The target is the ribonuclease VapC from Bacteroidota.

Target sequence: MSDERVLVDTNVLIHQINGDAAIEKLLQGKKVHISFITEVELLSFPGYTVEERAAVKAWLKEFVISDVNAGIKTIAIDLRSRYHLKLADAFVAATAAHWHIPLITQDKHFRKLKGEVELREV

Starting minibinder: MDEILEELLEKVSERFIEIAEAYEYWDFDGSEDRRFFIFRFMVQVAVIAIVKEVAKENGVSEEETERYMREVRREANKKVDEFIEEVEKRQ

Predicted starting complex, target first:
Amino acid sequence: MSDERVLVDTNVLIHQINGDAAIEKLLQGKKVHISFITEVELLSFPGYTVEERAAVKAWLKEFVISDVNAGIKTIAIDLRSRYHLKLADAFVAATAAHWHIPLITQDKHFRKLKGEVELREV
Amino acid sequence: MDEILEELLEKVSERFIEIAEAYEYWDFDGSEDRRFFIFRFMVQVAVIAIVKEVAKENGVSEEETERYMREVRREANKKVDEFIEEVEKRQ
């Protein structure tokens, strides 16, 4: 039995923690990946208590976190240059493209990448 | 009448103010839409922490803890929506 691999952006993760039934059903049975950028974004908020940041760290262990590598950097450079993506978006898209997995997103900024990444808009 | 719910809502309201203040000073280098989503996430993390802490302190069953979680989450989301609307009006 094969598990479908998907990459989610930060917004989709937030819906999951909120208990969004449609998102939970969409992700059911899938191997959920996130970019290291998503990890950085979620853990770098300066307003966390120590306990809150620890809880976020523990929750993030449930996902496959894709660190940067040379291939991802090469793709991110290309996508950022050609599509004028902000840095974080470029790395999220590059991660999905590098591993050839769908990007599940609510971010309209990714729509221009339909020829580069398999998008699943939610 | 429900002393636990009142404690939860008071703690969430106090924590919300702190999170909103941190949001205002946060030097975020992404889109404003993503900044709003992360703010909402932060509030939910705080709600979960507060509900679990208060439920543990009061010996609340797991089933009742989930009920409180749903109600407190709903009220917190109203506060988040109102805050985001106010921020958007300034723009």

All structures and binding outcomes here come from computation, and none has been measured.

## Step 1: V45A

The binder's V45, in helix 2, packs against target E52 and V56. Trimming it to alanine is predicted to diminish binding. A45 only grazes V56, so the valine's methyl groups probably fill useful space. The starting design remains the parent, the best design so far, on which each edit is made.

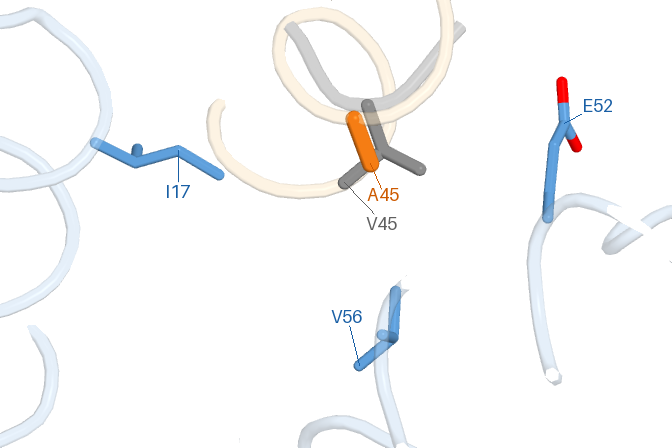
V45A near target I17, E52 and V56, with the old side chain gray, the new one orange and target residues blue. Throughout, dashed lines are the polar contacts of just the one model drawn; the text goes by what most predictions agree on, which may be fewer bonds.

## Step 2: R15H

R15, in binder helix 1, forms a salt bridge with target E52 and a hydrogen bond to the backbone of target G47. Histidine comes out behind in the prediction. It hydrogen-bonds to E52, but being shorter and mostly neutral, it apparently cannot replace the charge pair or reach G47.

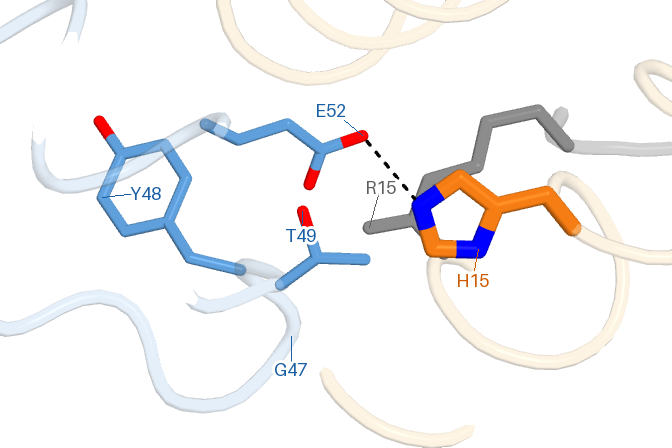
R15H with target G47, Y48, T49 and E52.

## Step 3: A46H

A46, in binder helix 2, just brushes target E52. A histidine here is expected to reduce affinity. It gains a hydrogen bond to E52, and binder I38 now packs on target E41, so the contacts leave the decline unexplained.

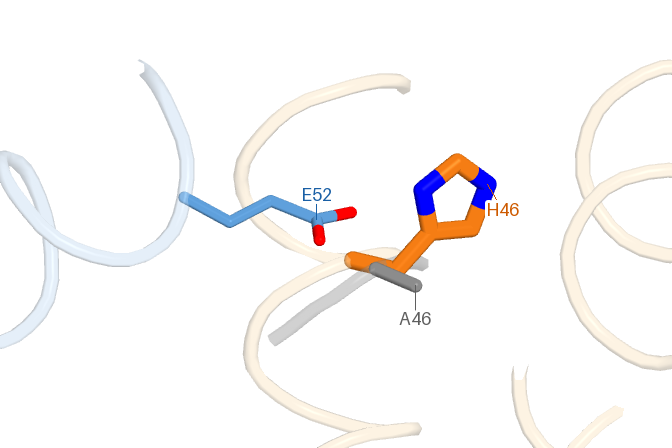
A46H beside target E52.

## Step 4: R15G

Glycine removes the binder side chain that links target G47 and E52. The variant is far less likely to bind, by the model, which finds no convincing placement for it. Besides losing those contacts, glycine may loosen helix 1.

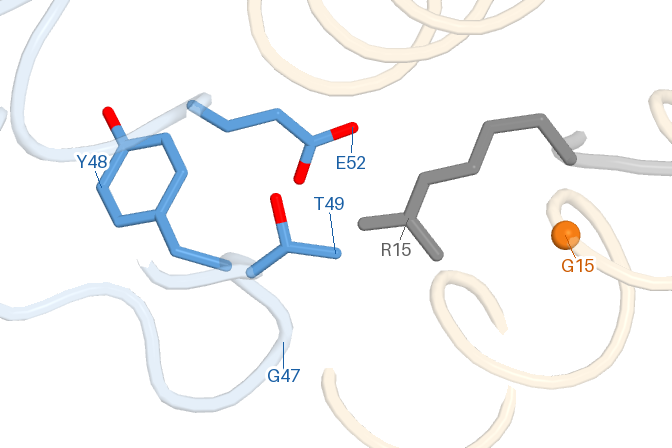
R15G with target G47, Y48, T49 and E52.

## Step 5: S31T

The binder's loop residue S31 lightly touches target K86 and H109. Threonine leaves predicted binding essentially unchanged. It grazes only K86, which suggests a peripheral position, and the parent keeps its serine.

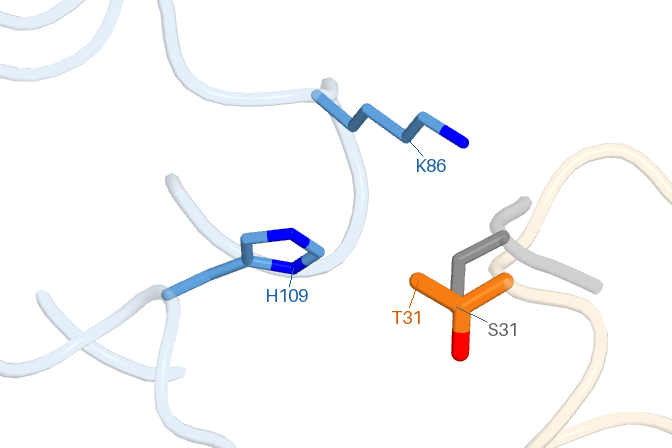
S31T near target K86 and H109.

## Step 6: R15D

This edit reverses the charge on the binder residue paired with target E52. It ranks far lower, and no reliable complex emerges. A short acidic side chain would likely repel E52, and it has no donor for the G47 backbone.

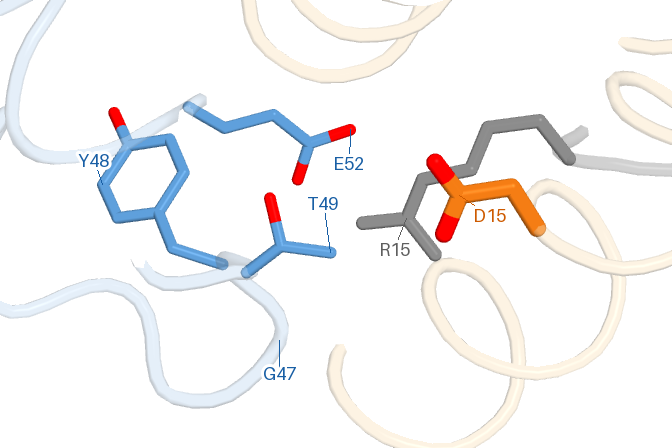
R15D with target G47, Y48, T49 and E52.

## Step 7: R15K

Lysine preserves the positive charge of binder R15, the partner of target E52 and G47. The edit is predicted to diminish binding sharply. The E52 salt bridge survives, but the G47 hydrogen bond goes, as does a salt bridge from binder R34 to target D107. Arginine's branched guanidinium can probably serve both partners in a way a single amine cannot. Why lysine fares worse than histidine is unclear.

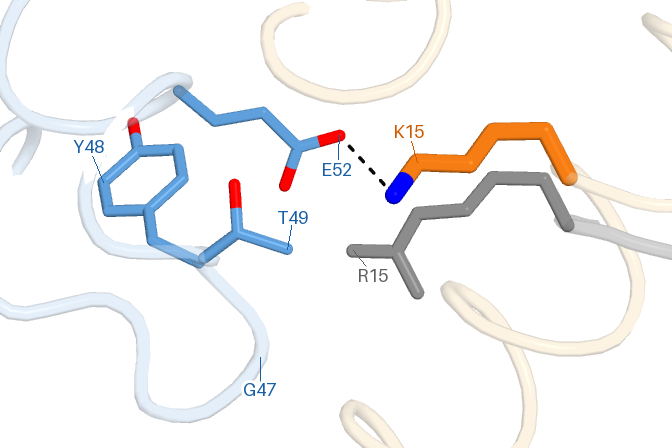
R15K with target G47, Y48, T49 and E52.

## Step 8: R15A

Alanine, a good helix former, replaces the binder arginine spanning target G47 and E52. It comes out far behind in the prediction, with no dependable binding pose. Helix flexibility alone is therefore unlikely to explain the glycine result.

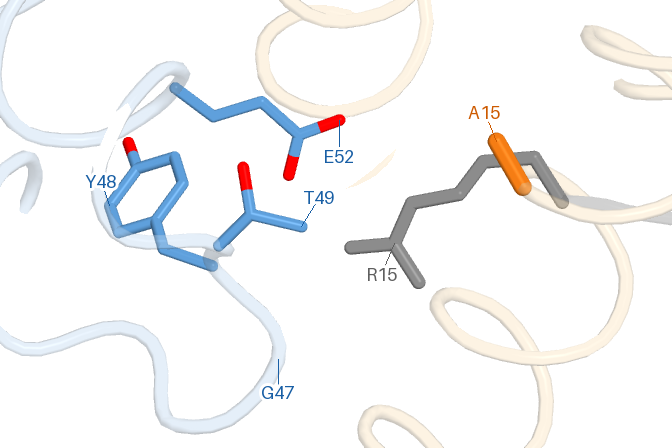
R15A with target G47, Y48, T49 and E52.

## Step 9: R34Y

R34, in binder helix 2, packs on target T10 and E41 and forms salt bridges with E41, D89 and D107. Tyrosine is predicted to boost binding, and this design becomes the parent.

Y34 itself barely reaches target N11, but the whole binder shifts. Target F45 trades binder I19, A22 and W26 for I38 and F41, while binder R40 settles against target N18. The gain plausibly comes from this new seating of helix 2. Salt bridges carry a cost in shedding water, so the old ones may have been worth less than they looked.

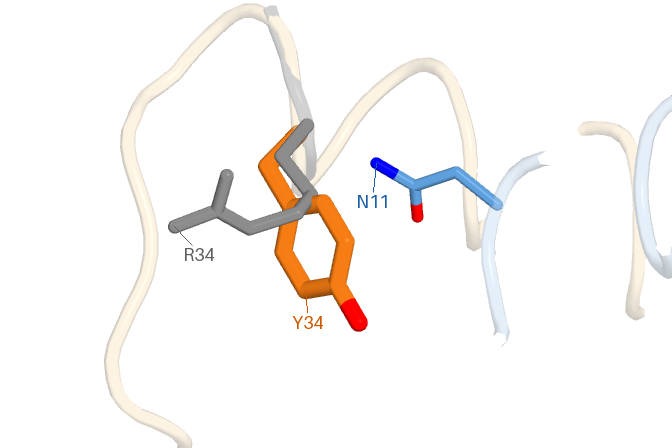
R34Y near target N11, with the old binder overlaid on the new pose.

## Step 10: D29L

D29 sits in a binder loop and has no lasting contact with the target. Leucine is expected to reduce affinity greatly. It makes no stable contact either, yet binder F37 loses its packing on target I14 and H15, and binder F41 leaves target F45. The effect looks indirect, perhaps because aspartate helps shape the loop before helix 2.

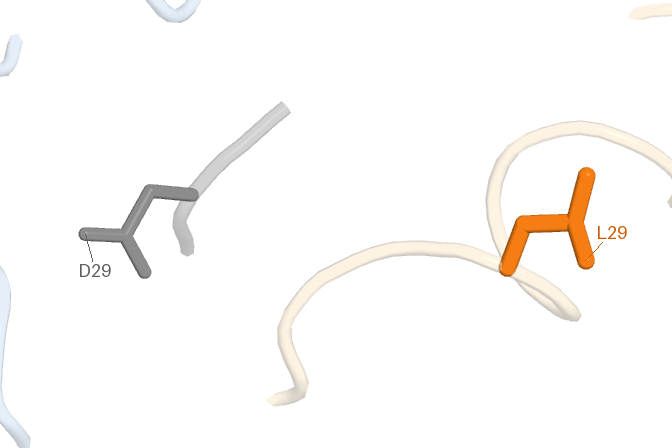
D29L, with the old binder overlaid on the new pose and no target residue near enough to show.

## Step 11: R73V

From binder helix 3, R73 donates a hydrogen bond to the backbone of target I17. With valine, the design ranks much lower. V73 makes no lasting contact, and the binder moves, returning its I19 and W26 to target F45 in place of I38 and F41. The arginine may be a tether that holds the parent's pose.

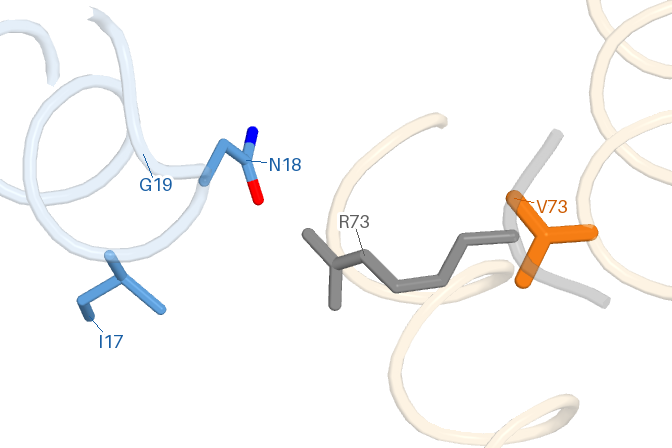
R73V with target I17, N18 and G19.

## Step 12: F37H

F37, in binder helix 2, lies against target N11, I14 and H15. Histidine makes the design much less likely to bind, by the model. It keeps N11 and I14 but loses H15, and binder F41 slips off target F45. A smaller, more polar ring seems to cover this patch poorly.

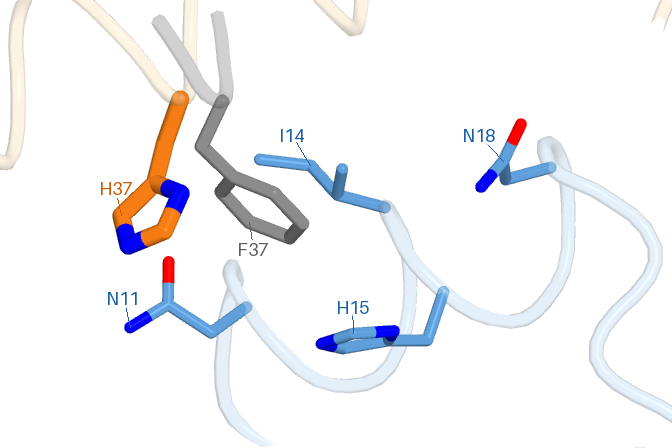
F37H with target N11, I14, H15 and N18.

## Step 13: F37L

Leucine offers a nonaromatic hydrophobe in place of the binder ring on target N11, I14 and H15. The prediction puts it far behind the parent. Again the H15 contact disappears, suggesting that hydrophobicity is not enough without phenylalanine's size and shape.

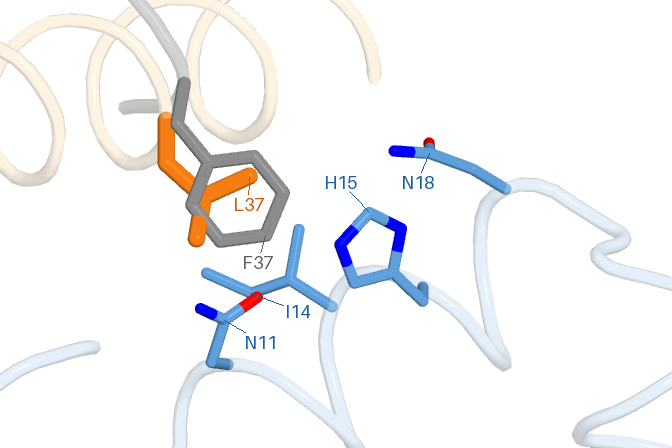
F37L with target N11, I14, H15 and N18.

## Step 14: R15M

In the current parent, binder R15 still engages target G47 and E52. Methionine is expected to reduce affinity severely, and the model cannot settle on a pose. It has much of arginine's length but neither its charge nor its donors, which points to the polar tip as the important part.

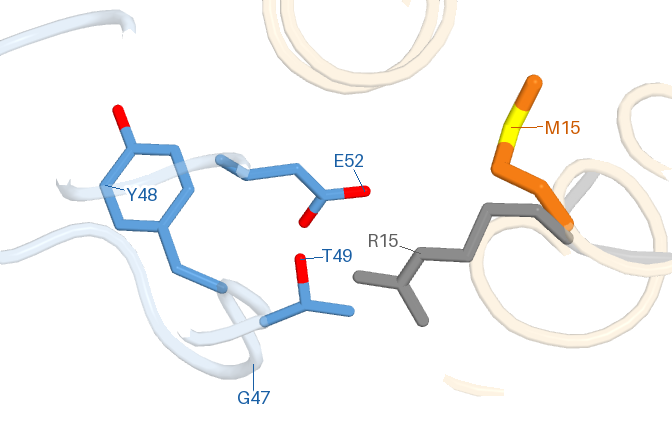
R15M overlaid on the earlier design's pose, with target G47, Y48, T49 and E52.

## Step 15: F37M

A flexible methionine replaces the binder phenylalanine covering target N11, I14 and H15. It ranks far lower. M37 packs only on I14, and binder R40 loses target N18. Every replacement tried here gives up H15, so the broad, flat ring likely matters.

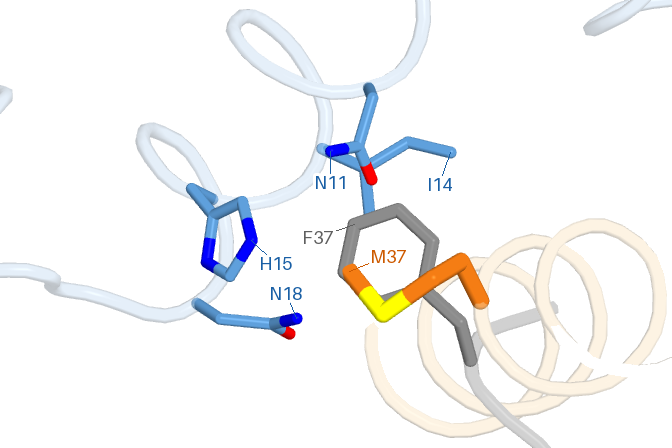
F37M with target N11, I14, H15 and N18.

## Step 16: A49Q

A49, in binder helix 2, fits against target E51 and E52. Glutamine is predicted to diminish binding substantially. It packs on E52 and A55 instead, while binder I38 and F41 leave target F45 and binder V45 leaves target Y48. The extra bulk may lever the helix out of place.

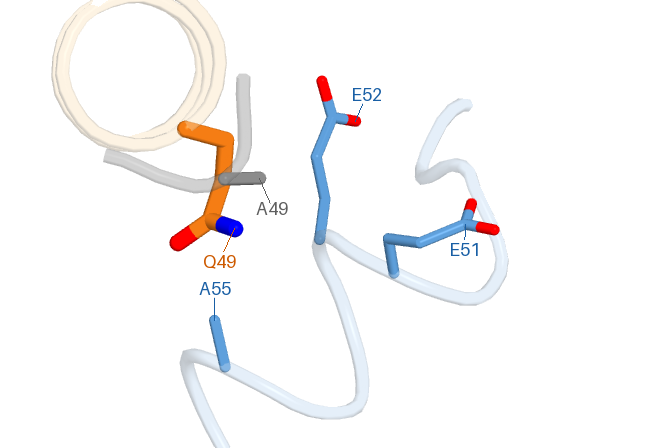
A49Q with target E51, E52 and A55.

## Step 17: Y34N

The binder's Y34 makes only glancing contact with target N11. Asparagine comes out far behind in the prediction. It gains a hydrogen bond to N11, but the contacts that arrived with tyrosine are lost: binder I38 and F41 on target F45, and binder R40 on target N18. Tyrosine may therefore act mainly by favoring that pose.

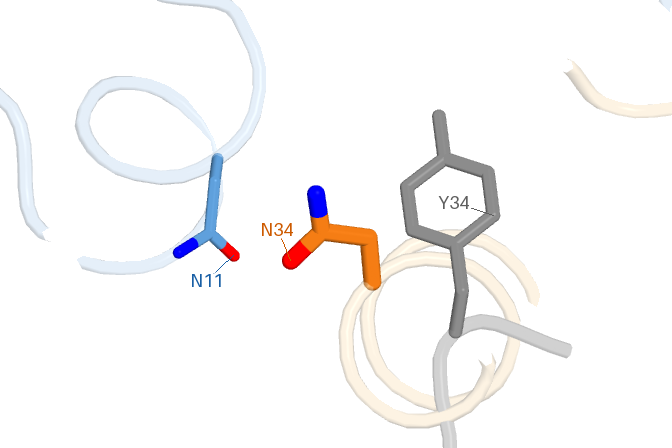
Y34N beside target N11.

## Step 18: F41Y

F41, in binder helix 2, nestles among target I14, I17, L42 and F45. Adding a hydroxyl is expected to enhance affinity, and the variant becomes the parent.

Y41 retains that packing, adds packing and a hydrogen bond with target Y48, and makes a backbone hydrogen bond with target N18. Binder N77 also bonds to the N18 backbone. Tyrosine probably suits the site because its ring preserves the hydrophobic fit while its hydroxyl finds a polar partner.

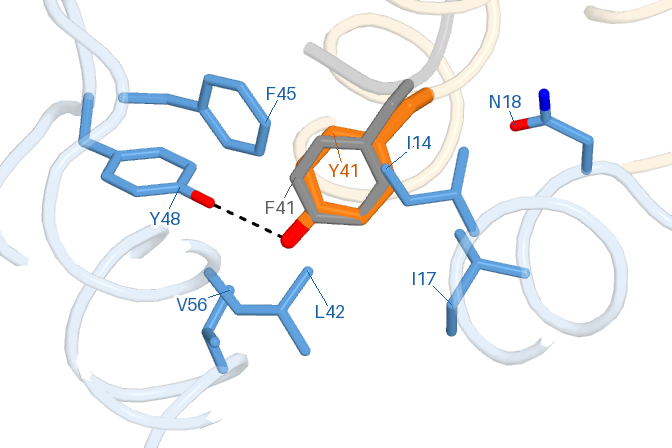
F41Y with target I14, I17, N18, L42, F45, Y48 and V56.

## Step 19: R73M

Methionine replaces the binder arginine that bonds to the backbone of target I17. The design is far less likely to bind, by the model, and has no trustworthy pose. Neither valine nor the longer methionine can donate a side-chain hydrogen bond, which supports the tether idea.

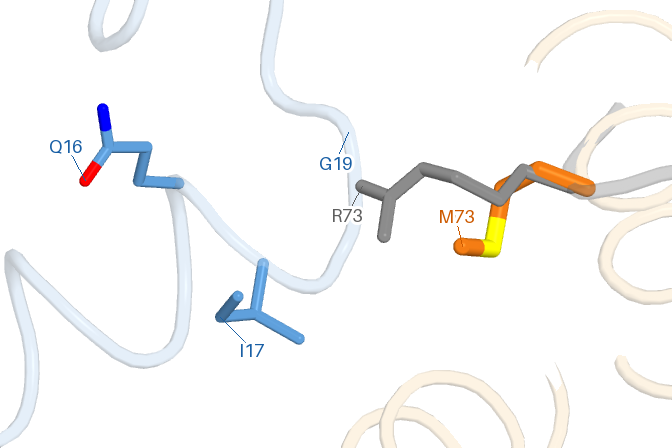
R73M overlaid on the earlier design's pose, with target Q16, I17 and G19.

## What the predictions favor

The best design is that of step 18, carrying R34Y and F41Y. It ranks far above the start, with a confidently predicted interface.

Final minibinder: MDEILEELLEKVSERFIEIAEAYEYWDFDGSEDYRFFIFRYMVQVAVIAIVKEVAKENGVSEEETERYMREVRREANKKVDEFIEEVEKRQ

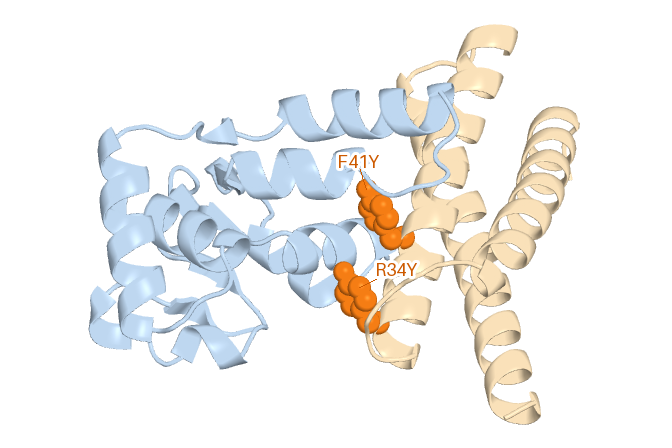
The final complex, with the target pale blue, the binder pale orange and the side chains changed from the start as orange spheres.

Binder helix 2 carries most of the modelled interface. The predictions favor tyrosine at 41, in the hydrophobic patch around target I14, I17, L42 and F45 and bonded to Y48, and phenylalanine at 37, across target N11, I14 and H15. Further along, they prefer valine to alanine at binder position 45, and alanine to the larger residues tried at 46 and 49. Tyrosine is favored at 34, seemingly for the pose it supports.

The flanking helices each need an arginine: binder R15 for target E52 and the G47 backbone, and binder R73 for the target I17 backbone. The predictions argue against replacing these, even with lysine at 15, and against putting leucine at the binder's loop position 29. They also caution against chasing an isolated hydrogen bond, since histidine at 46 and asparagine at 34 each gain one and still rank lower.